# Remodelling a minibinder against a bacterial SUKH-4 immunity protein

The starting design was a helical minibinder of 92 residues, set against a bacterial SUKH-4 immunity protein. All structures and binding effects described here were predicted by computation, and none was measured.

Target sequence: MDLVKCLQTDGVTILKERQKEEKNLEKIYENELPLLLDNEHEKIYFVKFADEMPEIRIPFGDFLCFGKIGFEKQYFVIDKEGKIFKYDFYYENESNLVFVNSSLTAFYRSYCRYMAGVFMYKAHQKEEDFPMEAEVERITEFIKSFDPAAVENEQTYWSDQLFILEDGFAHLIHNAVDRMLGMPKHNYQQKKKNK

Starting design: AYRLIRKILFALNQFYGFPFSEEEEEKVKELVDLLRKFIIMSEEGADPEALEEVFEQILEVIEEFAEIIKNKFVKALLEVALEELKEKDVED

The two are predicted to dock like this:
Amino acid sequence: MDLVKCLQTDGVTILKERQKEEKNLEKIYENELPLLLDNEHEKIYFVKFADEMPEIRIPFGDFLCFGKIGFEKQYFVIDKEGKIFKYDFYYENESNLVFVNSSLTAFYRSYCRYMAGVFMYKAHQKEEDFPMEAEVERITEFIKSFDPAAVENEQTYWSDQLFILEDGFAHLIHNAVDRMLGMPKHNYQQKKKNK
Amino acid sequence: AYRLIRKILFALNQFYGFPFSEEEEEKVKELVDLLRKFIIMSEEGADPEALEEVFEQILEVIEEFAEIIKNKFVKALLEVALEELKEKDVED
């Protein structure tokens, strides 16, 4: 992923194309991210860390940008205090900047634990009584143990992501697999609805 | 429809970085922008007529994307999403 090109396409003012913390980021990636991305077909690309961390200017000030969220016009950014935010181009007010984590290290720990939960849910969704609410609670408590601000209220990035995980997204993926294979449609569990 | 659209968007983002053709990239970005538009309008309490217009655009773009996508799994995902969306009201 060319983060600078993505930012330019979205019309973001780039102040400096290179600010690199290679050594620390590579160490974090090697210890955390490769474990989660070991499966070729299940690699997660929505947080792709560039070799560079461009400095950008947005209405909320100057930030280092280090990742992009999927196809969306949303980016992960670091402020001068080291706090992690999601900058969301789709809003035109203070909702554009959503708190994520108190530090980059806290972000990577949260991301890796969350993705482990996503893979666990995917692996167990055919079990009628798999307690996804319990897994979401474990993820929440894990994040809270080192970054309570990240799950403090319903407006934080991780609280929203955990809500979606608990609500159950896997029925779409499993029905797509079944359709591709010519199999009958399945009613996979959605945690908050009787299906 | 709000919650289902959130899930469709989540599923599509799992394919970020997949080697789509240029035409496929344009279509997925078009779809994602519409999904985001619907989500934001829903959160802001837009009237049902405005939501319905965006919803119909989503259905149309999903159909167009499903016709051109070469990856069979993504095609199946789009078709499942389309079928489920057609069963929903925009106010749900």

Helix 1 of the binder spanned the site. At one end, its Arg3, Arg6 and Lys7 formed salt bridges with target Asp160 or Asp167. At the other, its Asn13 hydrogen-bonded to the target loop carrying Gly70, Phe71 and Glu72. Helix 2 met the same loop, along with target Asp88, Tyr90 and Tyr91, while helix 4 lay along the target's helical stretch from Leu172 to Met180.

Each candidate was made from, and compared with, the best design so far, called the parent.

## Candidate 1

Histidine in place of Phe10, with methionine in place of Gln14, was predicted to boost binding greatly. Both sat in binder helix 1. Phe10 had rested on target Phe169; His10 kept that contact, reached Ile164 and used its polar ring to hydrogen-bond with Gln161. Gln14 had only grazed target Lys43 and Tyr45, whereas Met14 settled among Phe46, Phe119, Phe169 and Ile173.

A flexible, nonpolar side chain plausibly suited that hydrophobic patch, although the gain could not be assigned to either substitution alone. This candidate became the parent.

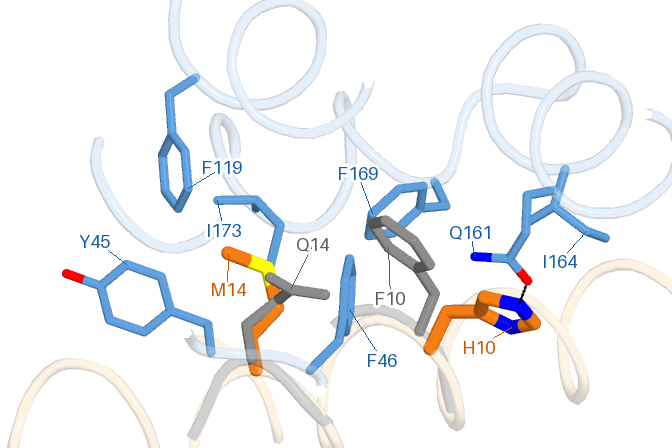
Histidine in place of Phe10 and methionine in place of Gln14, with old side chains gray, new ones orange and target residues, including Phe46, Gln161 and Phe169, blue. In every panel, a dashed line is a polar contact in that particular model; the description keeps to bonds found in a majority of the models.

## Candidate 2

Tyrosine in place of Glu43 and aspartate in place of Glu79 were together predicted to diminish binding. In helix 2, Glu43 had hydrogen-bonded to target Tyr91, but its replacement found no lasting partner. In helix 4, Asp79 preserved the packing and salt bridge with target Arg179. The lost hydrogen bond or the shorter acid may have outweighed a new contact between binder Phe73 and target Ile44. The parent was retained.

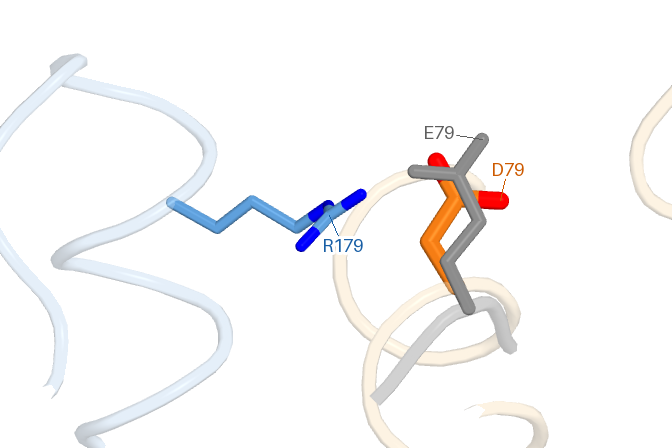
Aspartate in place of Glu79, beside target Arg179.

## Candidate 3

Leucine in place of Ile8, again with aspartate in place of Glu79, was predicted to be damaging. Either side chain at position 8 in helix 1 merely brushed target Leu172, and Asp79 still paired with target Arg179, so the contacts did not explain the result. Its presence in both setbacks cast suspicion on Asp79, but it was never tested alone. Neither substitution was kept.

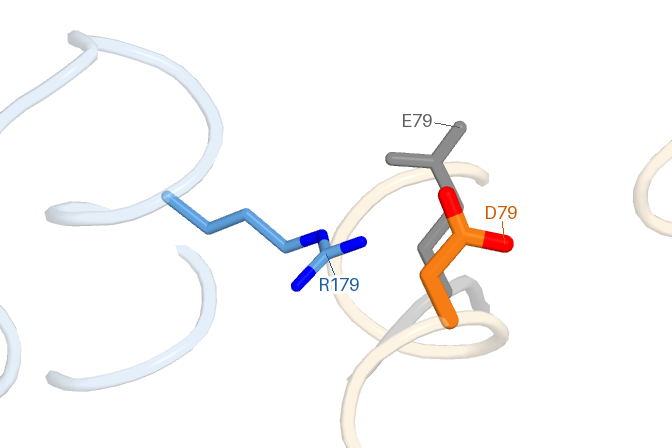
Target Arg179 with aspartate in place of the binder's Glu79.

## Candidate 4

Isoleucine in place of Asn13 and methionine in place of Arg36 were predicted to be severely damaging. In the parent, Asn13 hydrogen-bonded to target Glu72 and the backbone of Phe71, while Arg36 in helix 2 formed salt bridges with target Glu72 and Asp88.

The candidate could not be placed reliably on the target, leaving its contacts unknown, and it was discarded. Neither new side chain could supply those polar bonds, which offered a likely reason.

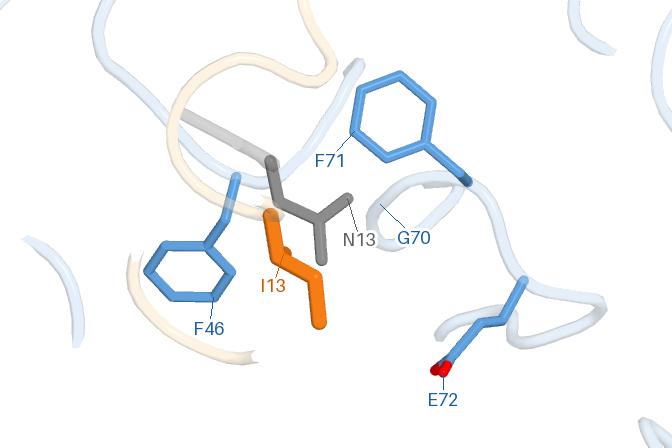
Isoleucine in place of Asn13, with target Phe46, Gly70, Phe71 and Glu72.

## Candidate 5

Histidine in place of Lys7 was predicted to be tolerated, with binding essentially unchanged. From helix 1, lysine had made a salt bridge with target Asp167 and a hydrogen bond to its backbone. Histidine also hydrogen-bonded to Asp167 and stayed against Gly168 and Phe169, which may have sufficed.

Elsewhere, gains such as binder Ala11 meeting target Phe169 accompanied losses, including salt bridges to target Asp160 and Asp88. The parent stayed.

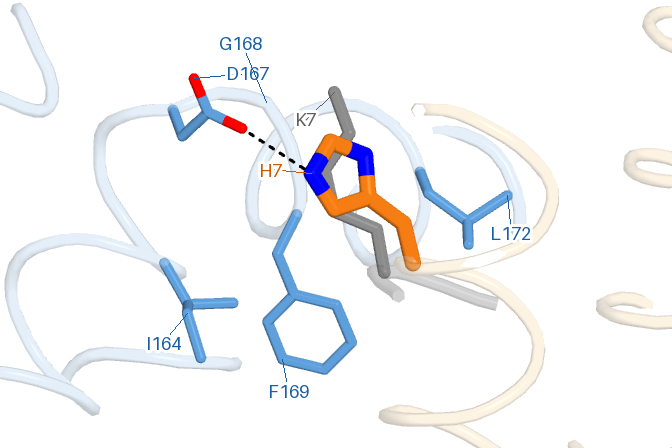
Histidine in place of Lys7, near target Ile164, Asp167, Gly168 and Phe169.

## Candidate 6

Serine in place of Tyr16, combined with leucine in place of Phe73, was predicted to be advantageous. In the loop after helix 1, Tyr16 had leaned on target Met1, Lys48, Gly70 and Phe71. Ser16 remained against Gly70 and Phe71, and its backbone hydrogen-bonded to Lys48. In helix 4, Leu73 gave up target Ile173 but still covered Ala176, Val177 and Met180.

Smaller side chains may have let the surfaces fit more comfortably, though their separate effects were unresolved. Both were carried forward.

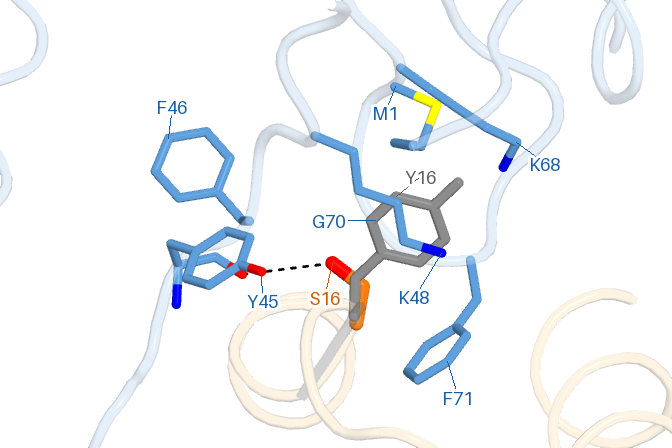
Serine in place of Tyr16, with target residues including Met1, Lys48, Gly70 and Phe71.

## Candidate 7

On its own, alanine in place of Val28 was predicted to boost binding. Both side chains touched target Phe71 from helix 2, and the new contacts appeared elsewhere: binder Phe15 met target Ile173, and binder Phe18 met target Ile44. Trimming branched valine to a methyl side chain perhaps let the binder settle around Phe71 and bring these aromatic rings into reach. This candidate became the parent.

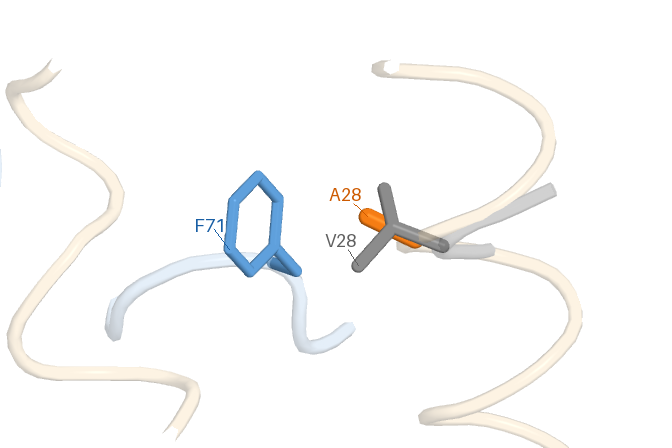
Alanine in place of Val28, next to target Phe71.

## Candidate 8

Alanine in place of Ser16 and valine in place of Lys88 were predicted to be neutral. Ala16 lay against target Gly70 and Phe71 as serine had, suggesting that the hydroxyl was dispensable. Binder position 88, in helix 4, made no persistent contact in either form. The parent was unchanged.

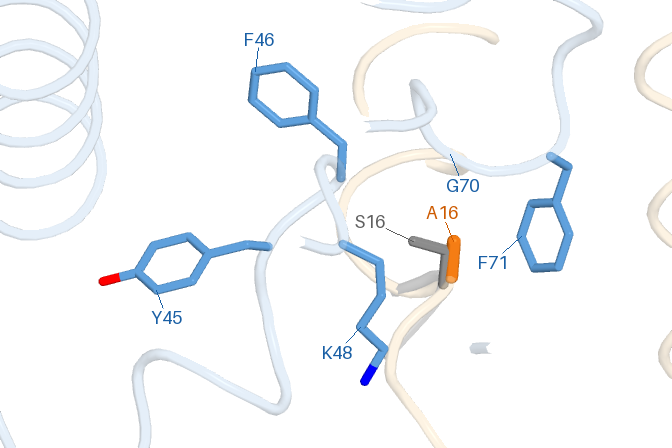
Alanine in place of Ser16, near target Lys48, Gly70 and Phe71.

## Candidate 9

Glutamate in place of Ser16 was predicted to diminish binding. It kept the loop's contacts with target Gly70 and Phe71 and even added a salt bridge with Lys48. Fitting a longer side chain here, and partly stripping water from its charge, may have cost more than the pairing returned. Serine was retained.

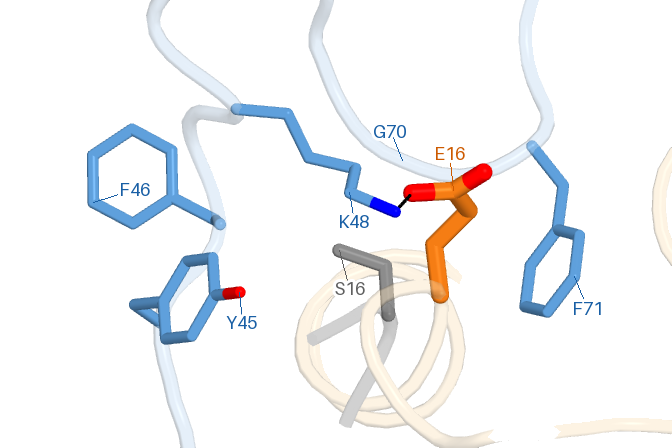
Glutamate in place of Ser16, near target Lys48, Gly70 and Phe71.

## Candidate 10

The pairing of glutamine in place of Ser16 with isoleucine in place of Arg36 was predicted to be damaging. Gln16 touched more of the target than serine had, hydrogen-bonding to the backbones of Phe46 and Gly70. Ile36 still lay against target Glu72 and Tyr90 but lacked arginine's salt bridges to Glu72 and Asp88. The missing charge, extra bulk in the loop, or both could have been responsible. Neither substitution was adopted.

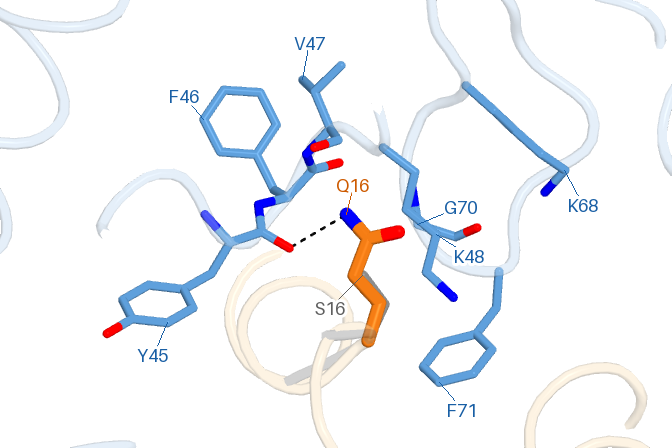
Glutamine in place of Ser16, with target residues including Phe46, Val47, Lys48 and Gly70.

## Candidate 11

Aspartate in place of Arg36 was predicted to diminish binding. Contact with target Tyr90 survived, but the salt bridges vanished and a negative charge now sat close to target Glu72. This substitution isolated position 36 and supported the inference that the acidic patch preferred a long, positively charged partner. The parent kept its arginine.

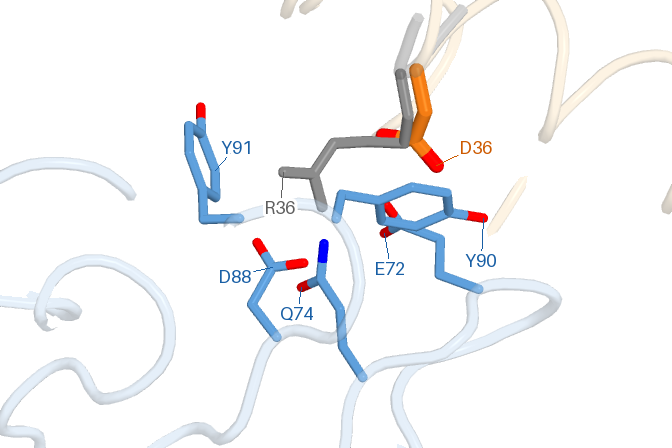
Aspartate in place of Arg36, among target Glu72, Gln74, Asp88, Tyr90 and Tyr91.

## Candidate 12

Leucine in place of Asn13, with glutamate in place of Leu73, was predicted to diminish binding sharply. Leu13 touched target Phe71 and Glu72 without asparagine's hydrogen bonds. Binder Glu73 kept target Met180 but lost Ala176 and Val177. Some contacts formed elsewhere, while those of binder Leu12, Phe15 and Phe18 with target Phe71, Ile173 and Ile44, respectively, disappeared.

Both substitutions looked mismatched, one putting hydrocarbon against polar groups and the other a charge against hydrocarbon. The candidate was dropped.

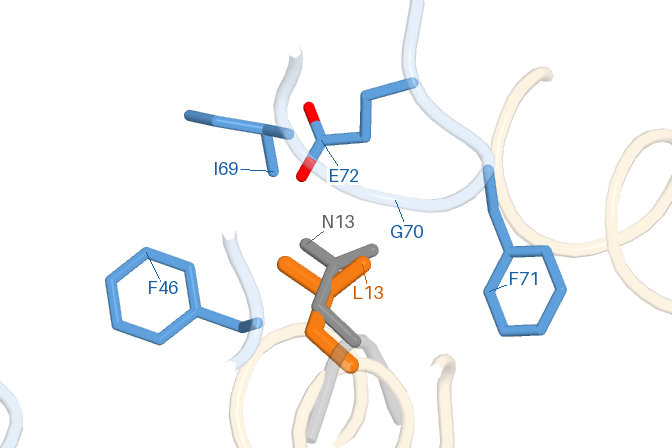
Leucine in place of Asn13, beside target Gly70, Phe71 and Glu72.

## Candidate 13

Asparagine in place of Lys88 was predicted to leave binding about the same. Neither residue engaged the target steadily, so this part of helix 4 probably contributed little to the interface. The parent remained in place.

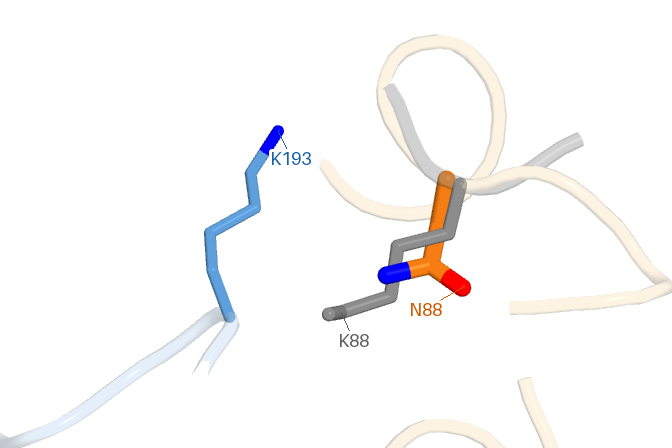
Asparagine in place of Lys88, shown with target Lys193.

## Candidate 14

Tyrosine in place of Leu12 and leucine in place of Phe20 were predicted to be tolerated, without a clear gain. Position 12 in helix 1 and position 20 in the following loop touched target Phe71 before and after, and binder Met14 added target Val118. The Phe71 ring apparently accepted either arrangement of aromatic and aliphatic neighbours. The pair was not carried forward.

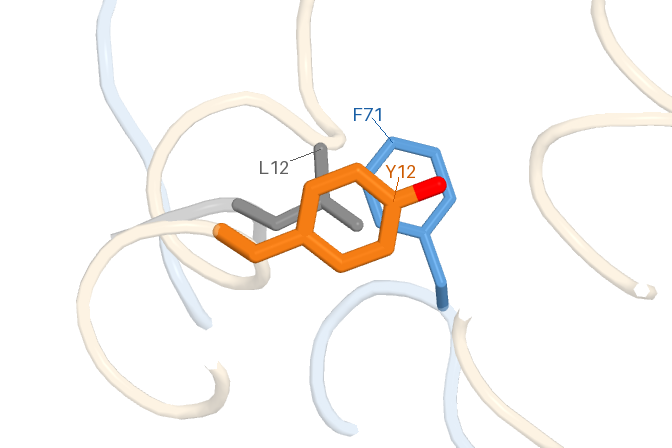
Tyrosine in place of Leu12, beside target Phe71.

## Candidate 15

Methionine in place of Lys7, together with aspartate in place of Glu25, was predicted to be highly damaging. Met7 rested on target Gly168 and Phe169 but lost lysine's contacts with Ile164 and Asp167, including the hydrogen bond to the Asp167 backbone. Position 25 in helix 2 only skimmed the target, at Lys48 before and Phe71 after. Other contacts shifted too, with binder Phe15 leaving target Ile173.

Since histidine had been tolerated at position 7 in an earlier parent, losing the polar link was a plausible cause, though Asp25 could not be excluded. The parent stood.

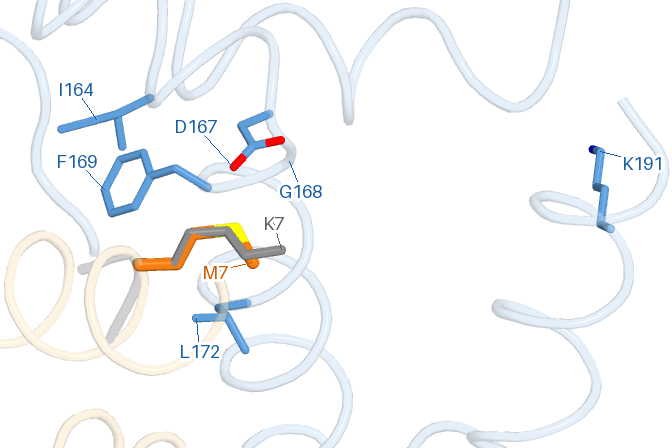
Methionine in place of Lys7, near target Ile164, Asp167, Gly168 and Phe169.

## Candidate 16

Arginine in place of both Ile8 and Ile40 was predicted to diminish binding greatly. Arg8 still touched target Leu172, bringing a charge toward a nonpolar residue. In helix 2, Arg40 kept target Tyr91 and gained a salt bridge with Glu94, but left Tyr90. Among other shifts, binder Glu43 lost its hydrogen bond to target Tyr91. One or both sites probably preferred compact hydrophobic packing, and the isoleucines were retained.

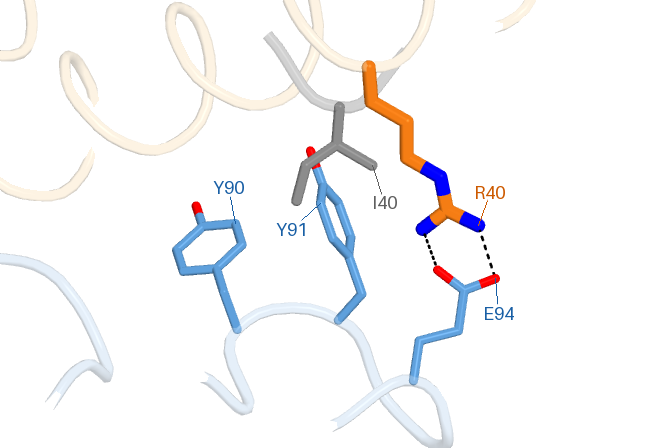
Arginine in place of Ile40, with target Tyr90, Tyr91 and Glu94.

## Candidate 17

Phenylalanine in place of Met14 and glutamate in place of Arg36 were predicted to be damaging. Phe14 kept target Met115, Phe169 and Ile173 and added Val118, but lost Ile44, Tyr45 and Phe46, including a backbone-to-backbone hydrogen bond with Tyr45. Glu36 hydrogen-bonded to target Gln74, yet forfeited the salt bridges and sat near the like-charged Glu72.

The charge reversal echoed candidate 11 and might have sufficed, leaving the rigid ring's own effect uncertain. Neither substitution was kept.

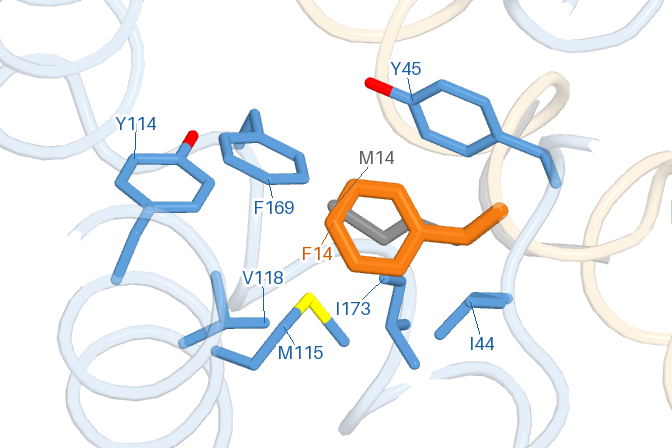
Phenylalanine in place of Met14, with target residues including Tyr45, Met115, Val118, Phe169 and Ile173.

## The final design and what the predictions favored

Candidate 7 was the best overall and was predicted to bind far better than the starting design. It carried His10, Met14, Ser16, Ala28 and Leu73.

Final design: AYRLIRKILHALNMFSGFPFSEEEEEKAKELVDLLRKFIIMSEEGADPEALEEVFEQILEVIEEFAEIIKNKLVKALLEVALEELKEKDVED

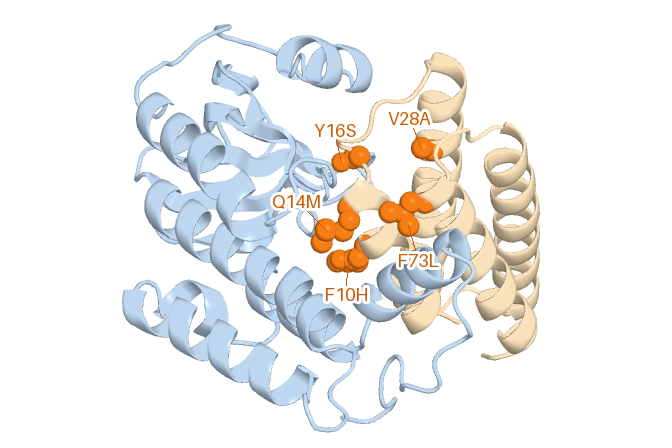
The whole final complex, with the target pale blue, the binder pale orange and side chains that differ from the start as orange spheres.

The predictions favored hydrophobic packing flanked by specific polar contacts. In helix 1, flexible Met14 filled the patch around target Phe46, Phe169 and Ile173, while His10, introduced with it, hydrogen-bonded to target Gln161. Nonpolar side chains also appeared to suit binder position 8 against target Leu172, position 40 against Tyr90 and Tyr91, and position 73 against Ala176, Val177 and Met180.

The favored polar contacts were binder Arg36 with target Glu72 and Asp88, binder Asn13 with the target's Phe71–Glu72 loop, and a hydrogen-bond donor, lysine or histidine, at position 7 facing target Asp167. Among these, only the loss of Arg36 was shown to be costly in isolation. Glutamate remained the safer choice at binder positions 43 and 79, opposite target Tyr91 and Arg179.

Around target Phe71, the predictions favored small residues at two binder sites: alanine at 28 and serine or alanine at 16. They argued against acids at 16 and 36 and, less directly, against nonpolar residues at 7, 13 and 36 or charges at 8, 40 and 73. An added salt bridge or hydrogen bond was not in itself enough to improve predicted binding.